Editing a nanobody against a bacterial lysozyme

The target is a lysozyme from Pseudomonadota: MKINEAGINLIKEFEGLRLTAYADVVGVLTIGYGHTGPDVKPGMVITEAQAGQLLIDDLARFENGVSGLVKVPVNANQFSALVSFSYNVGLGNLGGSTLLRLLNQSDYAGAAQQFPLWDKAGGRELPGLLRRRQAEQALFQTPVDQGVNHG

The starting nanobody, numbered sequentially along the chain, is: QVQLVESGGGLVQAGGSLRLSCAVSGRTDSIIATGWFRQAPGKEREFVATIGWRSGGTLYADSVKGRFTISRDTAKNMVFLQMNSLKIEDTALYYCAVARAGRSPNYELAGWYNYWGQGTQVTVSS

Co-folded model of the target and the binder:
């Protein structure tokens, strides 16, 4: 199963876009929508299309991981919210979460209510993480429109 | 594969110092950051510090700023945590962690790190 356009756009919104390589807070070279790796060189410049492709390539591992962890039917929006969530907090955190446990018991409403609880970094609640979790929750709760489900 | 082995834990009096070491082995070519986390009994694993593997830039939890110093030796594949002015609340099992490239960094989240050691115990007594 693959992340849909709504899920990709959600990640893009919260990761932001940089077309020139920059060093982050610990000096790790980063480009595009948060892409890191040995391919990122000082002064590197990419196009928006290349940034999008790097994100798609980086998401493949999370798509596979979410597919392996989820044991119940999910629609494209639910899958995409889970991919966005795990991309940010990690597949290990999804795997051990109350969110996943409730989901795998077919408690979709209970799983949806777990997203906003993941609003902390370094033991502190961060409003930016809460906004991101709420966007993922909203996507998870959005019914799949038949005109959108051809992706 | 990457393997991590912590050492240097032990019993120390409050106000004392301790130096933790972490030996990193295996495939190290894609490592972008290494860090330390800790877990006290009954509590969640907590971020302590991280260092960019090649850059040497650092980030610390507020609770340890000014007391702890993370460093690394890329030639020896070693990560260190110098812990000074230790407090009773620093008592925990300390884990070394490594993150590989391939997604947006989130240094304070344990789930962002790909590989973990088994931990070394630090016990601070009054």
């Amino acid at each position: 199963m693959k992340i849909n356009e709504a899920g990709i756009n959600l990640i893009k919104e919260f990761e932001g876009l940089r077309l020139t390589a920059y060093a982050d807070v610990v000096g790790v070279l980063t480009i595009g929508y948060g892409h890191t790796g040995p391919d990122v060189k000082p002064g590197m410049v990419i196009t928006e299309a290349q940034a999008g492709q790097l994100l798609i390539d980086d998401l493949a591992r999370f798509e596979n991981g979410v597919s392996g962890l989820v044991k119940v039917p999910v629609n494209a929006n639910q899958f995409s919210a889970l991919v966005s969530f795990s991309y940010n907090v990690g597949l290990g955190n999804l795997g051990g979460s109350t969110l996943l446990r409730l989901l795998n018991q077919s408690d979709y409403a209970g799983a949806a209510q777990q997203f906003p609880l993941w609003d902390k970094a370094g033991g502190r609640e961060l409003p930016g993480l809460l906004r991101r979790r709420q966007a993922e929750q909203a996507l998870f709760q959005t019914p799949v429109d038949q005109g959108v489900n051809h992706g | 594969q990457v393997q991590l082995v912590e050492s240097g834990g032990g019993l120390v009096q409050a106000g004392g110092s301790l130096r933790l070491s972490c030996a990193v082995s295996g495939r190290t070519d894609s490592i972008i950051a290494t860090g330390w986390f800790r877990q006290a009994p009954g509590k969640e694993r907590e971020f302590v510090a991280t260092i960019g593997w090649r850059s040497g830039g650092t980030l610390y939890a507020d609770s340890v700023k000014g007391r702890f110093t993370i460093s690394r030796d890329t030639a020896k594949n070693m990560v260190f945590l110098q812990m000074n002015s230790l407090k009773i609340e620093d008592t925990a099992l300390y884990y070394c962690a490594v993150a590989r490239a391939g997604r947006s960094p989130n240094y304070e989240l344990a789930g962002w790190y790909n590989y973990w050691g088994q931990g070394t115990q630090v016990t601070v007594s009054s």

All structures and binding effects here are computed, not measured in a lab.

Candidate 1 makes G102E and R103A in the binder's CDR3. Gly102 hydrogen-bonds to target Thr36, while Arg103 lies against target Phe62 and Tyr87, near the like-charged Arg61. The model suggests that the pair leaves affinity lower than before. Glu102 forms a salt bridge with Arg61, but the backbone-to-backbone bond to Thr36 goes, as do binder Ile32's contacts, which may outweigh the gain.

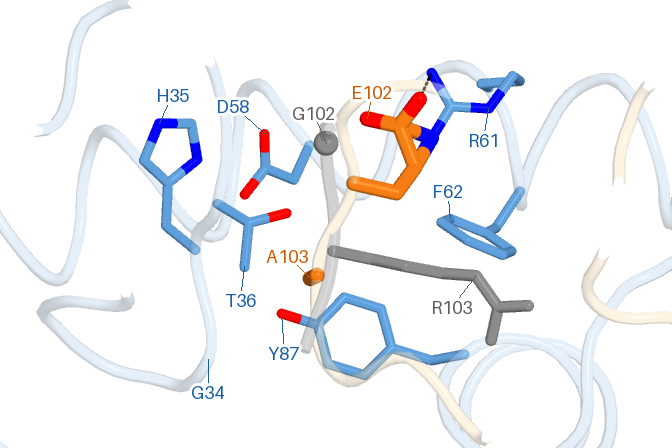
G102E and R103A near target Thr36, Arg61 and Tyr87, with old side chains gray, new ones orange and target residues blue. In every panel, a dashed line is a polar contact in that particular model; the discussion ignores those that don't recur across predictions.

Candidate 2 brings S55G in CDR2 and A101G in CDR3. Ser55 bonds to the backbone of target Val26, and Ala101 rests against target Gly37. Predicted binding improves, so this becomes the template, the design that receives further edits. Both glycines only graze the target. Added flexibility might help, but the contacts don't explain the gain.

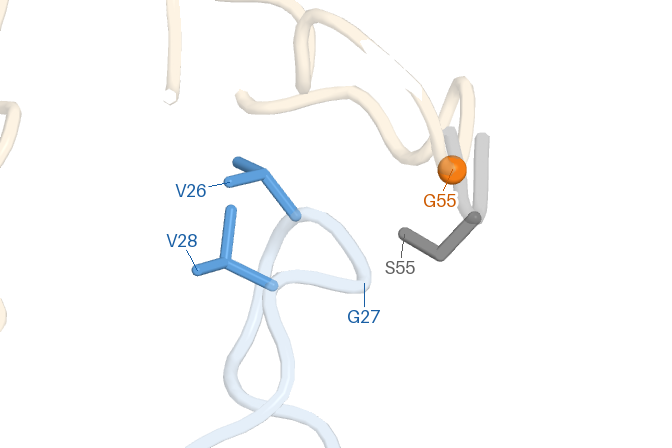
S55G beside target Val26 and Gly27.

Candidate 3 combines G56R, G102Q and Y107F. Gly56 skims target Val26, Gly102 holds Thr36, and Tyr107 bonds to target Asp24 while covering Val25, Val26 and Val28. With these introduced, the predicted complex is far weaker, and no reliable placement emerges. Phenylalanine lacks a hydroxyl for Asp24, which is one possible cause.

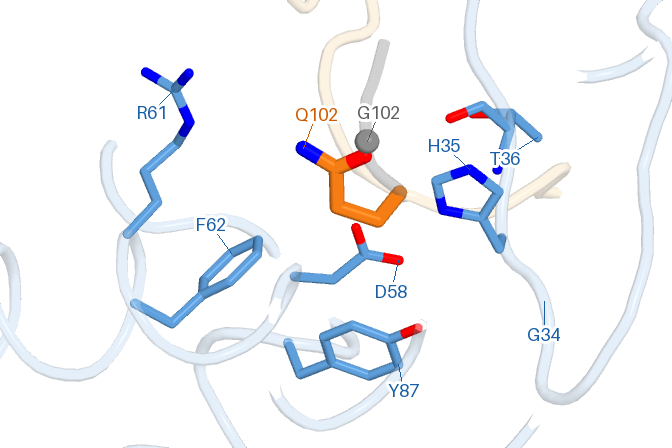
G102Q near target Thr36, Asp58 and Arg61.

Candidate 4 alters the binder by G101R, where glycine brushes target Thr36, and Y107L, at the Asp24 contact. Its modelled grip loosens greatly, leaving the binding geometry uncertain. Leucine cannot hydrogen-bond to Asp24, though the bulky arginine could also be responsible.

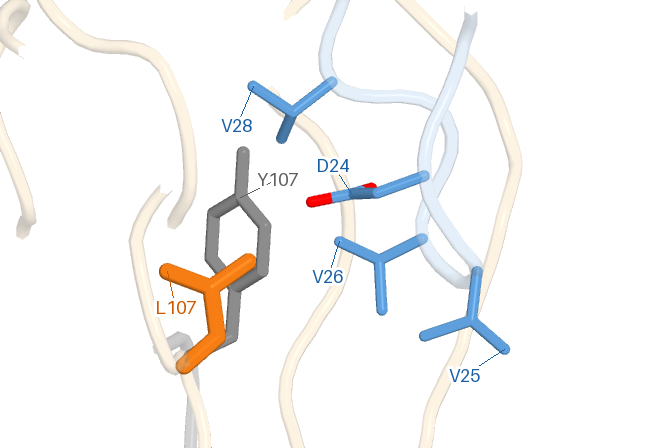
Y107L near target Asp24, Val25, Val26 and Val28.

Candidate 5 pairs I51W, at a CDR2 position with no consistent target contact, with G102R at the Thr36 contact. The model puts affinity below the template's. Trp51 also stays clear of the target. Arg102 keeps the backbone-to-backbone bond and forms a salt bridge with target Asp58, but binder Ile32 leaves target Val28. Tryptophan may be disturbing the nanobody itself.

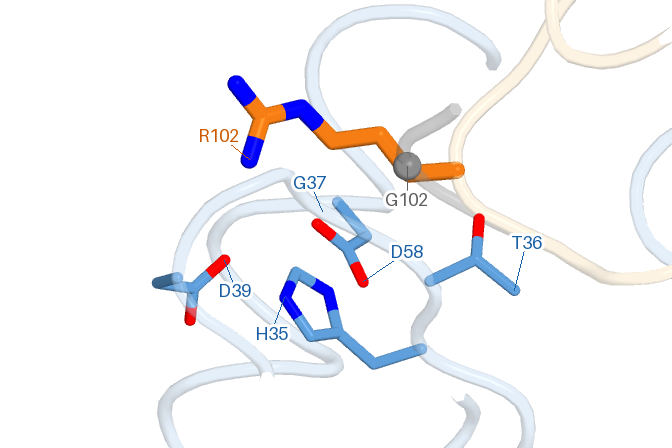
G102R near target Thr36 and Asp58.

Candidate 6 carries G52W, T58W and W112Y. The binder's Gly52 and Thr58 lightly touch the target around Val26, and Trp112 grazes target Val89. Computed binding worsens sharply, with no trustworthy arrangement of the complex. Two new tryptophans may overcrowd CDR2.

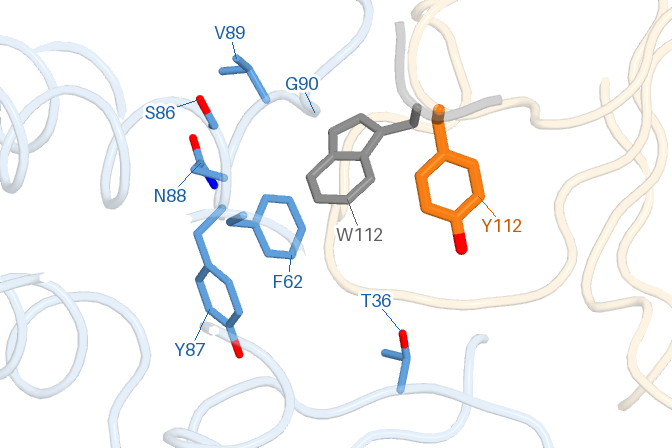
W112Y near target Asn88 and Val89.

Candidate 7 rewrites the CDR3 stretch facing target Gly34, Thr36, Phe62 and Tyr87 with G102E, R103P and S104N. The resulting complex is predicted to be weaker. Asn104 gains a bond to target Glu15, and Pro103 keeps the aromatic contacts. However, the backbone-to-backbone bond to Thr36 and the bond to Tyr87's backbone vanish, perhaps costing more.

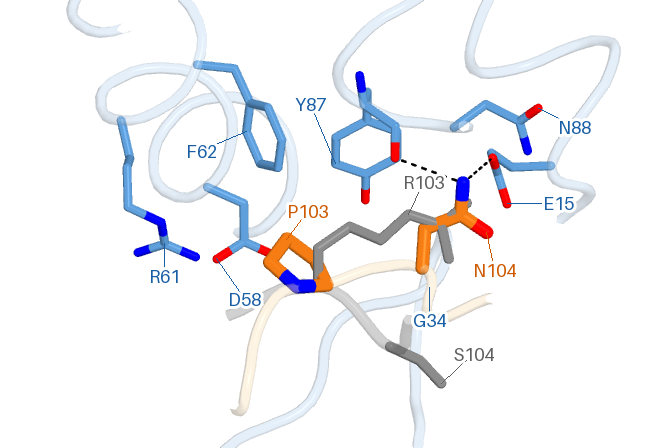
R103P and S104N near target Glu15, Gly34, Phe62 and Tyr87.

Candidate 8 applies G101A, Y107W and G111D. Gly101 skims target Thr36, Tyr107 holds Asp24, and Gly111 brushes target Val89 and Asn93. The predicted grip loosens. Trp107 still bonds to Asp24 and Asp111 meets Asn93, but contact with target Val25 fades and binder Arg103 leaves Phe62. The extra bulk may displace the loop.

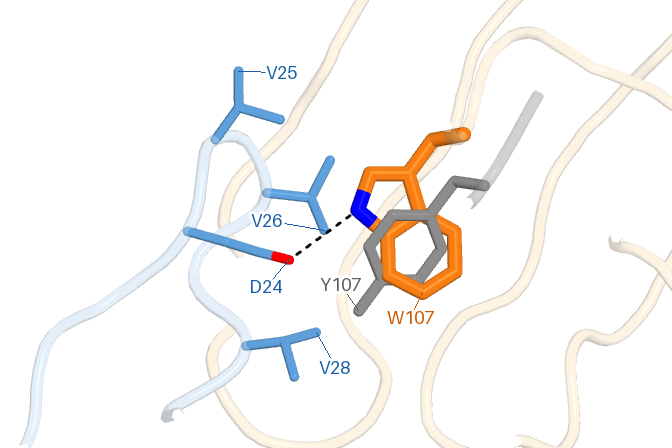
Y107W near target Asp24, Val26 and Val28.

Candidate 9 has T50N, G102L and R103G. Thr50 grazes target Val26, while Gly102 and Arg103 engage target Thr36, Phe62 and Tyr87. The model suggests much lower affinity and cannot settle on a binding mode. Every candidate replacing Gly102 has fared worse, hinting that glycine's backbone freedom matters, although none changes it alone.

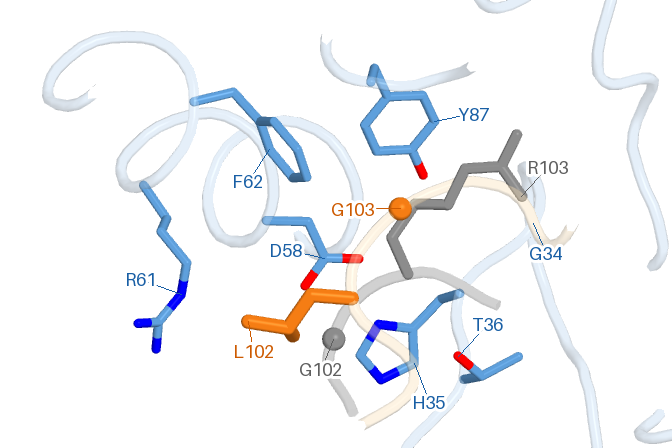
G102L and R103G near target Thr36, Phe62 and Tyr87.

Candidate 10 makes I32L in CDR1, G55S and W112H. Ile32 sits against target Val28, Gly55 skims Val26, and Trp112 grazes Val89. Predicted binding improves, and all three edits enter the template. Leu32 touches only lightly, Ser55 regains its bond to Val26, and His112 nestles against Val89 and bonds to target Asn88's backbone. These polar contacts plausibly help, though no edit is isolated.

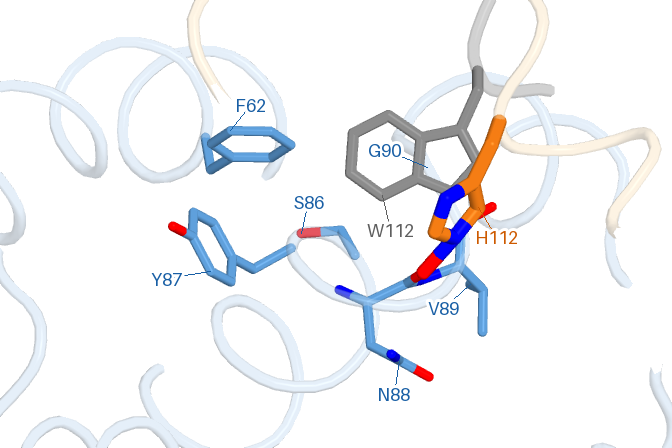
W112H near target Asn88 and Val89.

Candidate 11 combines T58F, G101R and Y107F. Thr58 brushes target Val25 and Val26, Gly101 brushes Thr36 and Arg61, and Tyr107 bonds to Asp24. With these in place, the modelled complex is much weaker and its geometry unreliable. Again, both added bulk and the missing hydroxyl are suspects.

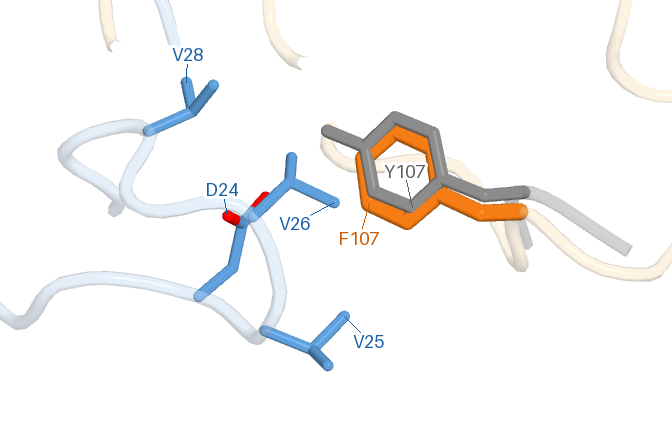
Y107F near target Asp24, Val25 and Val26.

Candidate 12 changes the binder by R100E and S104I. Arg100 has no lasting target contact, whereas Ser104 bonds to target Asp24 and Gly34. The computed grip slackens. Neither new residue holds the target steadily, so hydrophobic isoleucine probably suits this polar spot poorly.

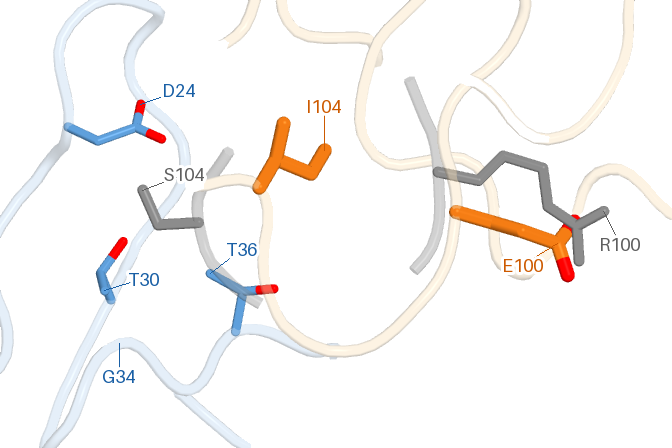
S104I and R100E, with target Asp24, Thr30, Gly34 and Thr36.

Candidate 13 brings G57F, E108L and L109M. Gly57 pairs backbones with target Val26, Glu108 skims target Ala121, and Leu109 leans on it. The model suggests that affinity falls. All three new side chains find nonpolar contacts, but the backbone bond to Val26 disappears, possibly a poor trade.

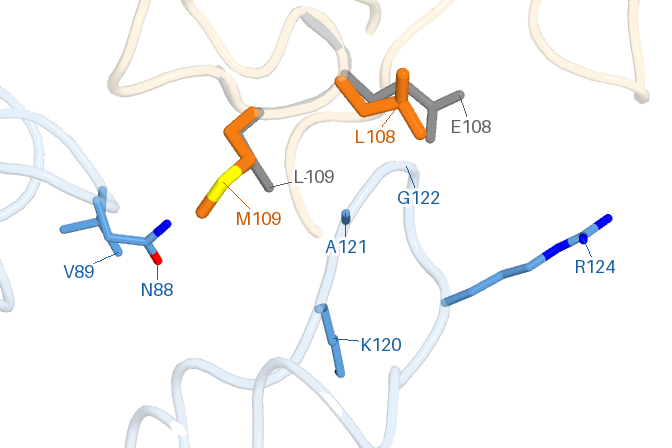
E108L and L109M near target Val89, Ala121 and Arg124.

Candidate 14 pairs S55V, at the bond to target Val26, with A110E, where alanine grazes target Asn93. Predicted binding holds about level, and the template stays. Val55 loses the bond but still touches target Gly27, while Glu110 remains peripheral. Ser55's bond therefore looks dispensable.

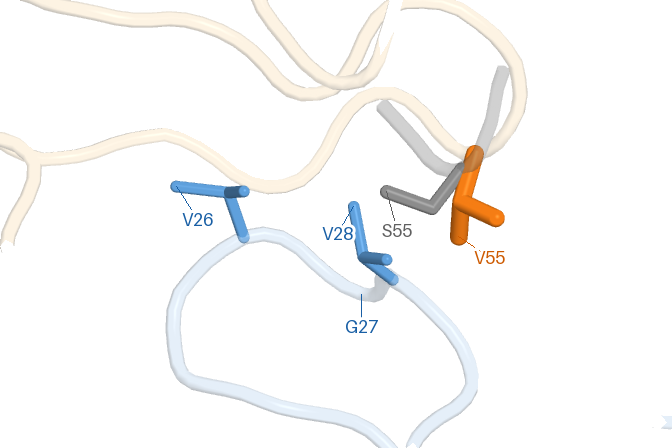
S55V beside target Val26 and Gly27.

Candidate 15 makes L59M, where leucine skims target Val25 and Val26, and Y107R at the Asp24 contact. The predicted complex is far weaker. Met59 meets Val25 and Arg107 forms a salt bridge with Asp24, but the binder's Ser55, Arg103 and His112 lose contact with target Gly27, Phe62 and Val89, respectively. The long arginine may push the interface out of register.

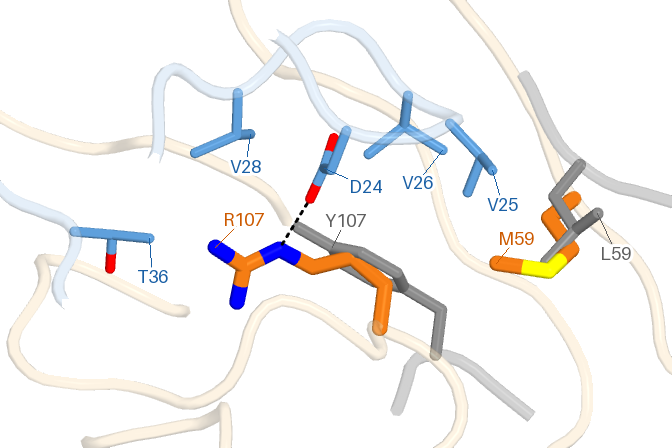
Y107R and L59M near target Asp24, Val25 and Val26.

Candidate 16 alters the binder by L59M, R103A and Y107N. Leu59 brushes target Val25, and Tyr107 holds Asp24. Arg103 now has a salt bridge to target Glu15 alongside its Phe62 and Tyr87 contacts. The modelled grip tightens greatly, and these edits are kept. Met59 meets Val25, Asn107 preserves the Asp24 bond, and Ala103 touches only lightly. The binder shifts, bringing CDR1 against target Thr36, Gly37 and Pro38, while binder Ser104 leaves Asp24 and Gly34. Smaller side chains may permit this reseating. L59M and R103A each appeared in a losing candidate, so context seems to matter.

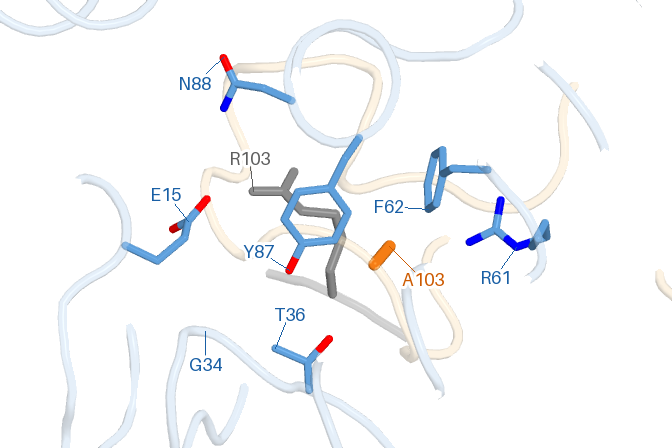
R103A near target Glu15, Phe62 and Tyr87.

Candidate 16 is the best overall, predicted to bind far better than the start and with a confidently modelled interface. It carries I32L, L59M, A101G, R103A, Y107N and W112H: QVQLVESGGGLVQAGGSLRLSCAVSGRTDSILATGWFRQAPGKEREFVATIGWRSGGTMYADSVKGRFTISRDTAKNMVFLQMNSLKIEDTALYYCAVARGGASPNNELAGHYNYWGQGTQVTVSS

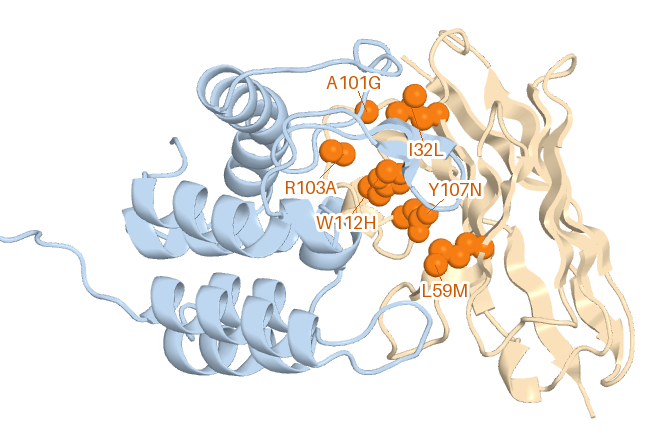
The final complex, with the target pale blue, the binder pale orange and side chains that differ from the start as orange spheres.

The predictions favor a compact CDR3 rich in hydrogen bonds. That means glycine at 102 to pair with target Thr36, glycine at 111 to pair with Asn88, serine at 104 for Tyr87, and a small polar residue at 107 for Asp24, modelled alongside alanine at 103. Nonpolar contacts come from binder Leu32 against target Val28, Met59 against Val25, Pro105 against Gly34, and Leu109 against Ala121 and Leu129. Binder Glu108 and framework Asp62 complement target Arg124, while framework Glu44, Phe47 and Ala61 meet the target's Trp118 and Gly122 region.

Positions 55 and 110 look tolerant. The predictions disfavor bulky additions in CDR2 or at 101, replacing Gly102, and side chains at 107 that are long or unable to hydrogen-bond, though this evidence comes from combined edits. A new salt bridge does not guarantee better predicted binding when neighboring contacts are lost.